# Reading a binder interface, one change at a time

Let's start with W128, a tryptophan on a strand of the target. It offers a broad aromatic face, and right beside it sits D129, an acid. Any binder here has to satisfy both grease and charge.

The target is a SnoaL-like polyketide cyclase from Gimesia aquarii, possibly one domain of a longer protein. Its sequence is: MSVDEQKSMSRSILELWGSHNTIQTEDLVTANYVSHQQPSPDSSGASTLKREEWEQLLKDFHEAFSEGSVQILSQIAENNLVASRWEFTATQGGDFRGSSSSGKTTTWTGVQTDRYEGGKIAESWVNWDKASFLEGLA

The binder is a small protein that meets the target with two helices. We begin from this sequence: GLSPEELRERIRELRREMNIAAGLEAALELARAGGKLSAEERLETFEEAFRRGYRKYLAPVRELIEASQ

The two are predicted to dock like this:
Amino acid sequence: MSVDEQKSMSRSILELWGSHNTIQTEDLVTANYVSHQQPSPDSSGASTLKREEWEQLLKDFHEAFSEGSVQILSQIAENNLVASRWEFTATQGGDFRGSSSSGKTTTWTGVQTDRYEGGKIAESWVNWDKASFLEGLA
Amino acid sequence: GLSPEELRERIRELRREMNIAAGLEAALELARAGGKLSAEERLETFEEAFRRGYRKYLAPVRELIEASQ
């Protein structure tokens, strides 16, 4: 799989979070896919999601947020890894994972790193600016 | 010196930059380790690299606070 194909797929996995996109994961991630959310030694919000849990997070996000749009700002790739710097904007219309509905629009940034195995994404690490996300909803 | 509001905005900008930079540096360190790591080792490698990068960028926040006095 070429670097350009890997970069394209790493854009596609991020675009799944957009409000106007259908959640289709079979061609993007491996059967044993895991997503490490906020992998930081001092983060109480860190969690590793199995594929099924990650797919449920996507569904929950789509139910709680509207007008969701990602902009991929830059990508770097090396040795079957792609790191994508992104900016996301969305409006919260429902409760989401302990964040009560606000009706407000928030914009936040992050980096997702995807590890490729067998032409699909096997593992991701997602670091994002939770403070900006929450401040925009307050 | 900076007003309290200007200081808060600069801290937000630095926090955003630190998260991005630390994440990208962690990704590069993981890529350089190659395919020889187990799943547990990959997570540990990323977390340790991210923590090092995050600590490295805290100095600019301290300098900004000191300059605002």

On helix 1, the binder's N19 rests on W128, while R15 forms salt bridges with the target's D129 and E135. Further along, I20, L24 and L30 cover nonpolar side chains. On helix 2, F46 and F50 add aromatic surface, and R42 pairs with the target's E123.

Structures and effects alike are computed from models of the interface; nothing here has been measured in an experiment. Each design is compared with the reference, meaning the best one so far. Try guessing each outcome from the heading.

## R15→Q/G23→E

Our first design changes R15→Q and G23→E, both on helix 1, and is predicted to be badly harmful. In the reference, R15 reaches the target's D129 and E135 through salt bridges and lies against A131. G23 only grazes V111, T113 and N127. With both changes made, the model can't place the binder with confidence, so there are no new contacts to trust. Glutamine is polar but uncharged, so losing those salt bridges is a likely part of the cost. The pair was tested together, though, and G23→E may share the blame. The starting design remains the reference.

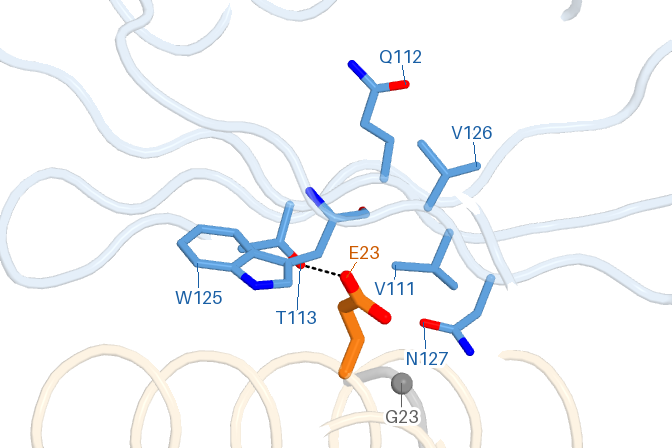
Close-up of G23→E near target residues V111, T113, W125 and N127, with the old side chain in gray, the new one in orange and the target's residues in blue. These views use one predicted model apiece and draw its polar contacts as dashes; some don't hold up in repeat predictions, and the text doesn't count them.

## N19→H/L28→E

Next come N19→H and L28→E, again on helix 1, and together they are predicted to be harmless, with no real gain either. H19 still rests on the target's W128, as N19 does. E28 gives up L28's contact with I76, which makes sense for a charged side chain facing a nonpolar one. Meanwhile helix 2 resettles: F46 swaps P39 for Q38 and T113, F50 picks up P41, and E47 lets go of P39 and P41. Perhaps these small shifts cancel out. The reference stays put.

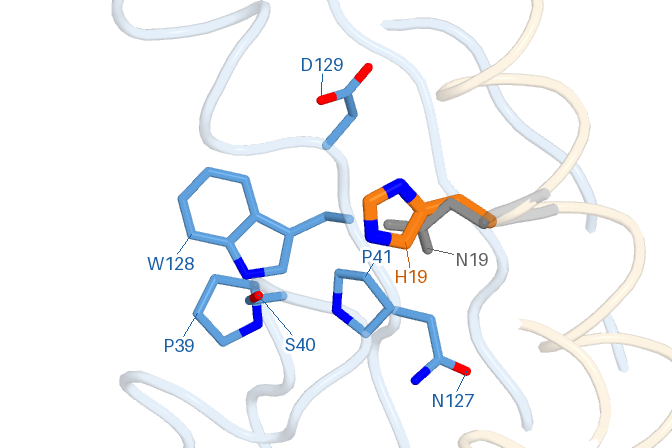
Close-up of N19→H near target residues P39, S40, P41, N127, W128 and D129.

## L43→E

Now a single change on helix 2, L43→E, and it is predicted to boost binding. L43 sits against the target's H36. E43 keeps that contact and adds a hydrogen bond to T48. A few contacts disappear nearby, as F46 leaves P39 and E47 leaves P39 and P41, yet the prediction still improves. A reasonable inference is that a polar side chain suits this spot because T48 and H36 are themselves polar. This design becomes the new reference, so E43 is carried forward.

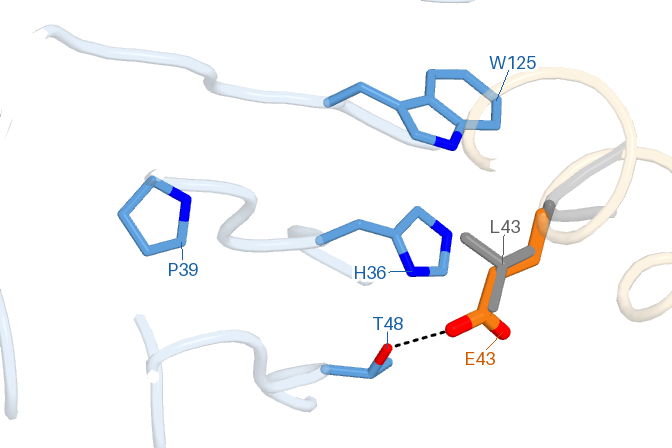
Close-up of L43→E near target residues H36, P39, T48 and W125.

## N19→D/I20→V

Two neighbors on helix 1 change here, N19→D and I20→V, and the design is far less likely to bind, by the model. In the current reference, N19 is busy: it packs on the target's W128, hydrogen-bonds to N127, and bonds to the backbone of W128. I20 lies against R85 and V111. After the changes, no trustworthy placement emerges. Aspartate brings a negative charge close to the target's D129, which may well repel it, but this pair alone can't tell us which change matters. We keep the reference with E43.

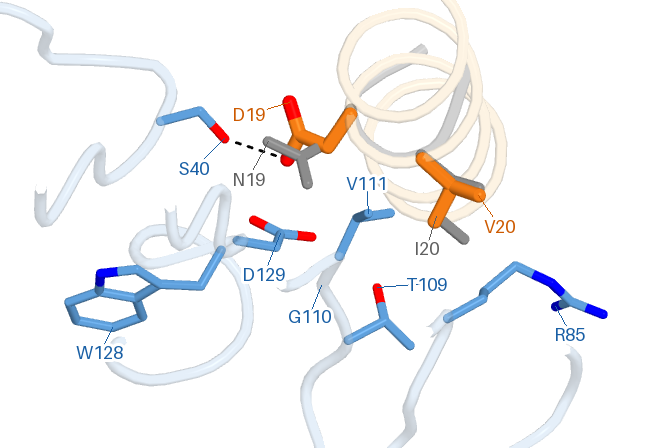
Close-up of N19→D and I20→V near target residues S40, R85, V111, W128 and D129.

## E17→Q/L28→K

Staying on helix 1, we try E17→Q with L28→K, and the modelled interaction gets weaker. Position 17 has no steady contact with the target before or after. K28 still touches I76, as L28 does. The visible differences lie elsewhere: N19 trades its hydrogen bonds to N127 for one to that residue's backbone, A31 loses L81, and the binder's R16 ends up near the target's R85. Two positive charges close together are unfavorable, which may contribute. The reference is unchanged.

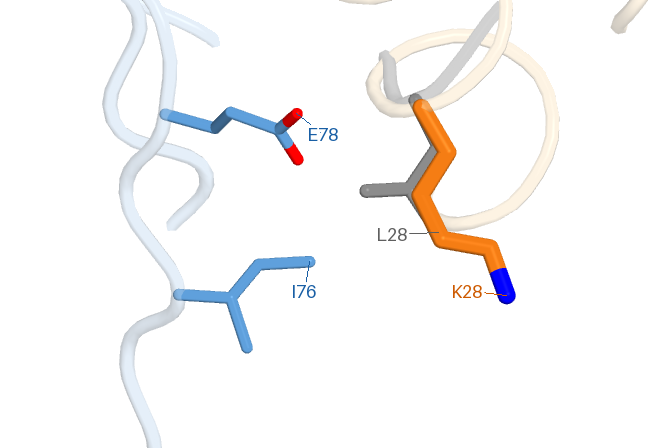
Close-up of L28→K near target residues I76 and E78.

## N19→D

Here is N19→D by itself, and it is predicted to diminish binding severely. This time nothing else has changed, so the loss belongs to this one substitution in this background. N19's packing on W128 and its hydrogen bonds around N127 can no longer be read, because the model finds no confident arrangement. The likeliest reason is again charge: asparagine is neutral, while aspartate is negative and close to the target's D129. N19 stays in the reference.

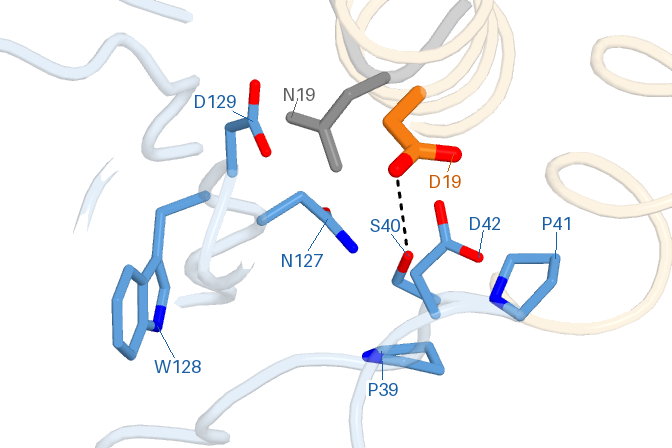
Close-up of N19→D near target residues S40, P41, N127, W128 and D129.

## I20→V/Y57→K

One change on each helix now, I20→V and Y57→K, and the model calls the result neutral. V20 holds the same contacts as I20, against the target's R85 and V111. Valine is slightly smaller but just as nonpolar, which probably explains the tolerance. Position 57 has no steady target contact in either version. There are modest gains elsewhere, with N19 touching D129 and the binder's R32 forming a salt bridge with E78, but they don't move the prediction. The reference stands.

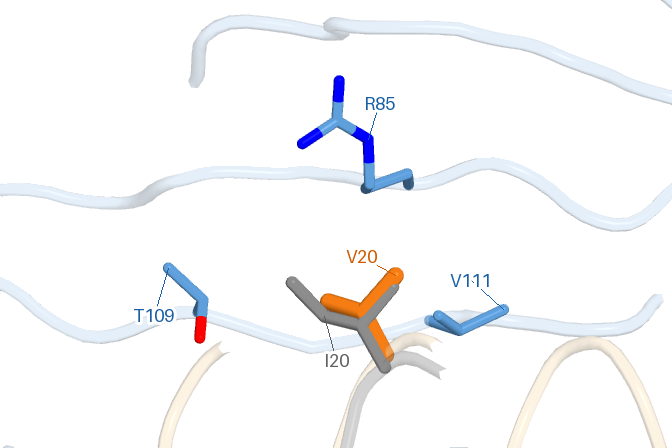
Close-up of I20→V near target residues R85, T109 and V111.

## N19→D/P60→L

N19→D returns, now alongside P60→L on helix 2, and this pair is predicted to be helpful. D19 hydrogen-bonds to the target's S40 and to the backbone of D129, and it packs on N127 and W128. Around it, R15 and M18 both settle on P41, and M18 also meets S40. There are losses too: L24 leaves V111, A31 leaves L81, and E43 no longer bonds to T48.

So why does D19 work here and not alone? The contacts don't say. Position 60 has no steady target contact with either residue. Proline fits poorly inside helices, so leucine may help the binder's own fold, but that is only a guess. Both changes are carried forward, and this design is the new reference.

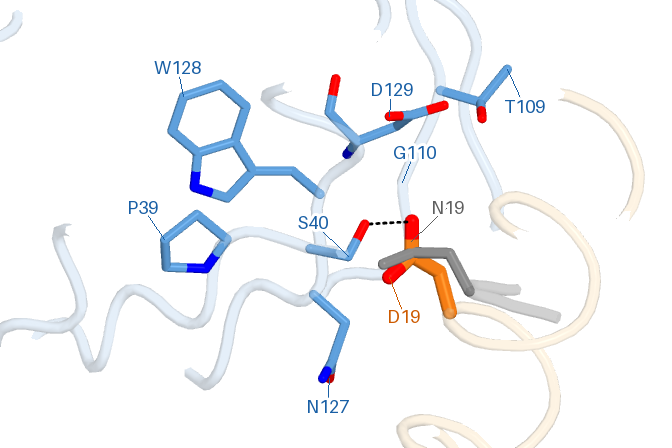
Close-up of N19→D near target residues S40, N127, W128 and D129.

## Y54→H

Over to helix 2 for Y54→H, which is predicted to be strongly harmful. In the reference, Y54 lies against P41 and D42 in a loop of the target. With histidine there, the model loses its confident placement. Histidine is smaller and more polar than tyrosine, so it probably covers the proline less well. Y54 remains in the reference.

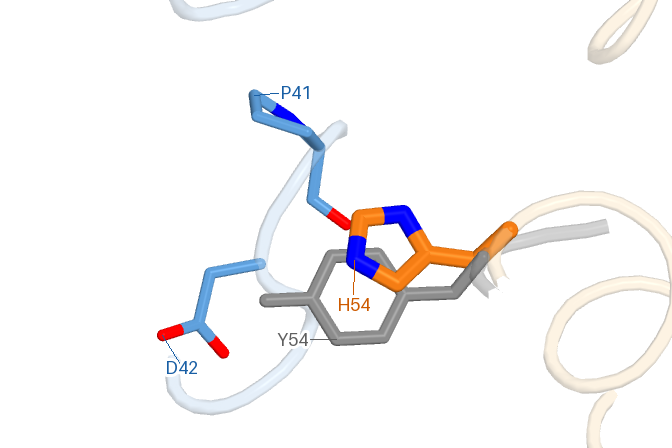
Close-up of Y54→H near target residues P41 and D42.

## R15→E/R16→G

Back on helix 1, R15→E and R16→G together make the design much less likely to bind, by the model. R15 now does even more than at the start: salt bridges to D129 and E135, a hydrogen bond to S132, and packing on P41, D129 and A131. R16 merely brushes T109. No reliable new pose appears. Glutamate reverses the charge in front of two target acids, so repulsion is the natural suspect, although the share due to R16→G is unknown. The reference holds.

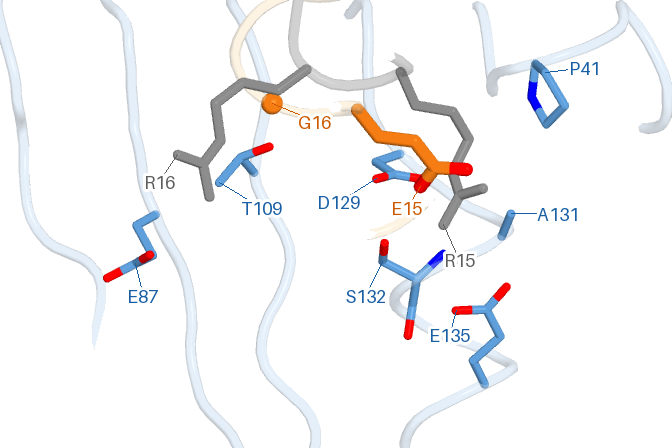
Close-up of R15→E and R16→G, laid onto the earlier design's pose, near target residues P41, T109, D129, A131, S132 and E135.

## A27→Y

A single change on helix 1, A27→Y, is predicted to weaken binding greatly, and it's an instructive case. A27 makes one small contact, with the target's T113. Y27 touches far more: I76, L81, V82, A83 and T113, plus a hydrogen bond to the backbone of E78. Yet M18 loses both S40 and P41. My inference is that tyrosine is too bulky for this place and costs the binder fit elsewhere. More contacts don't guarantee a better interface. A27 stays.

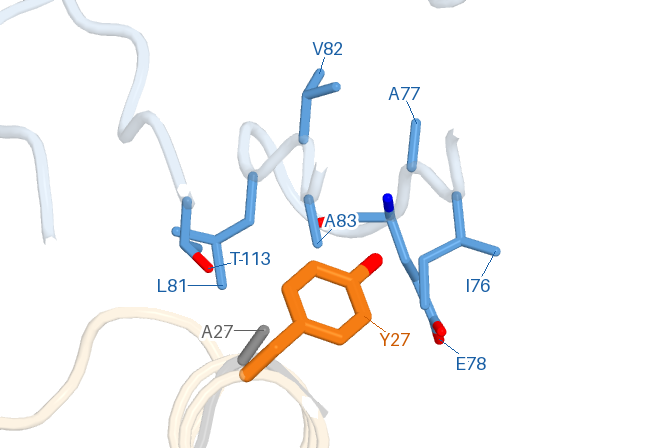
Close-up of A27→Y near target residues I76, E78, L81, V82, A83 and T113.

## R16→P/Y54→E

This design joins R16→P on helix 1 to Y54→E on helix 2, and the modelled interaction gets drastically weaker. R16 has only a glancing contact with T109, whereas Y54 packs on P41 and D42. The binder can't be placed confidently afterwards. Glutamate lacks tyrosine's ring and puts a negative charge near the target's D42, while proline can disrupt a helix. Either could hurt, and the pair doesn't separate them. The reference is untouched.

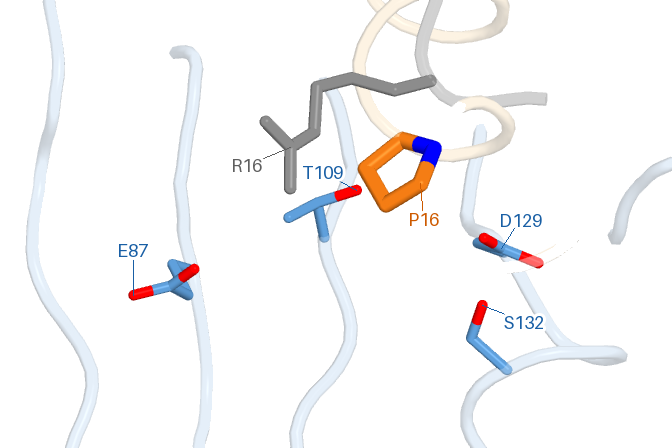
Close-up of R16→P, laid onto the earlier design's pose, near target residues E87, T109, D129 and S132.

## R15→Q/F46→N

With R15→Q and F46→N, one on each helix, binding is predicted to drop steeply. R15 holds its salt bridges to D129 and E135, and F46 packs on the target's T113 and W125. No dependable pose survives the pair. Glutamine can't replace the positive charge, and asparagine can't replace an aromatic ring beside a tryptophan, so both losses are plausible causes. We return to the same reference.

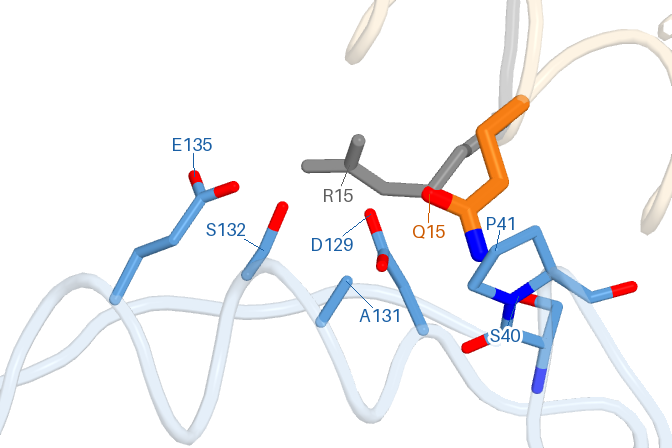
Close-up of R15→Q, laid onto the earlier design's pose, near target residues P41, D129, A131, S132 and E135.

## R15→Y

Now R15→Y on its own, and it is predicted to be severely harmful. This isolates the position: nothing else differs from the reference. Tyrosine is large and can hydrogen-bond, but it has no positive charge to offer D129 and E135. That missing charge is the simplest explanation, even though the model gives no confident pose to check it against. R15 stays.

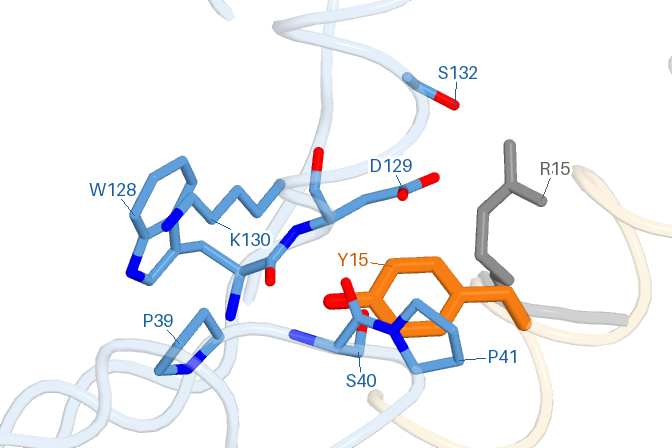
Close-up of R15→Y, laid onto the earlier design's pose, near target residues P41, W128, D129 and S132.

## R15→E/L30→K

On helix 1 we pair R15→E with L30→K, and the design is far less likely to bind, by the model. R15 faces the target's acids, as before, while L30 sits on L81 and W125. Once again the placement is lost. The first change sets like charges against each other, and the second puts a charge where a nonpolar side chain had covered nonpolar surface. Their separate costs remain unknown. The reference carries on.

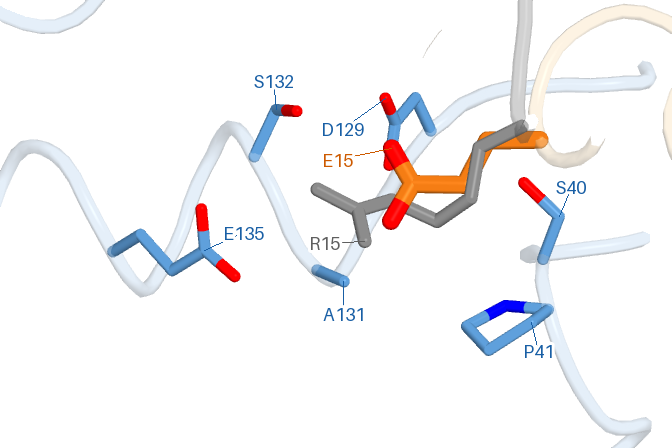
Close-up of R15→E, laid onto the earlier design's pose, near target residues P41, D129, A131, S132 and E135.

## R12→F/F50→V

R12→F on helix 1 and F50→V on helix 2 are together predicted to diminish binding by a wide margin. R12 has a salt bridge with the target's E135 and a hydrogen bond to S132; F12 merely packs on E135. F50 covers Q38, P39, D42 and S43, while the smaller V50 just skims Q38 and N127. The binder's D19 also ends up near the target's D129, like charge facing like. Lost charge pairing and lost aromatic surface both fit the result, but neither can be singled out. The reference does not change.

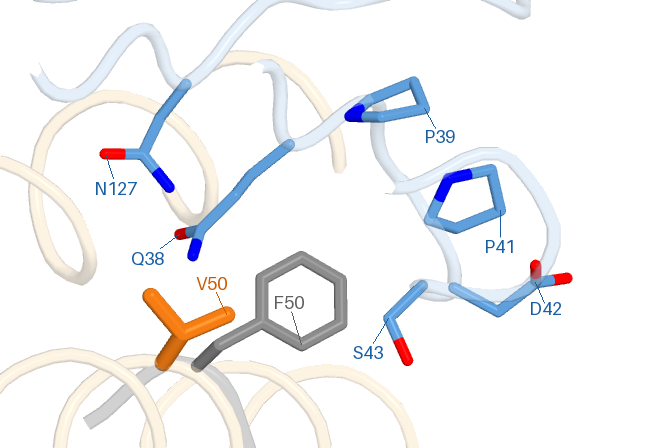
Close-up of F50→V near target residues Q38, P39, D42, S43 and N127.

## The design we end with

The best design overall is the one carrying N19→D, L43→E and P60→L, and it is predicted to bind far better than the starting point. Its sequence is: GLSPEELRERIRELRREMDIAAGLEAALELARAGGKLSAEEREETFEEAFRRGYRKYLALVRELIEASQ

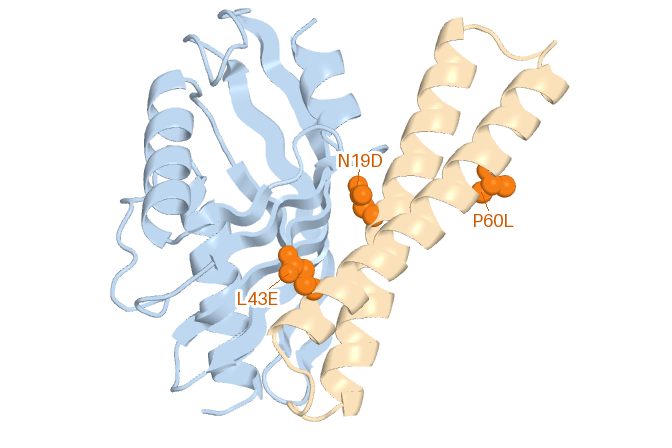
The whole final complex, with the target in pale blue, the binder in pale orange, and the side chains that differ from the start as orange spheres.

## What this target wants from a binder

The predictions favor a positive charge at position 15 above all. Glutamine, glutamate and tyrosine all fail there, and tyrosine fails alone, so arginine facing D129 and E135 looks hard to replace. R12 appears to support it through E135 and S132, though it was only tested alongside another change.

Position 19, by W128, favors a small polar side chain that can hydrogen-bond. Aspartate is favored only together with L60; alone, it is predicted to be harmful.

In the middle of helix 1, keep A27 small. Position 20 accepts isoleucine or valine, and L30 suits the nonpolar surface at L81 and W125, with its own test clouded by a partner change.

On helix 2, keep tyrosine at 54 against P41. Phenylalanine at 46 and 50 makes sense beside W125 and P39, but neither was tested alone. Glutamate at 43 is favored over leucine, even though its bond to T48 is absent from the final model.

What should you avoid? Negative charge at position 15, bulk at 27, and the assumption that a change will behave the same in every background.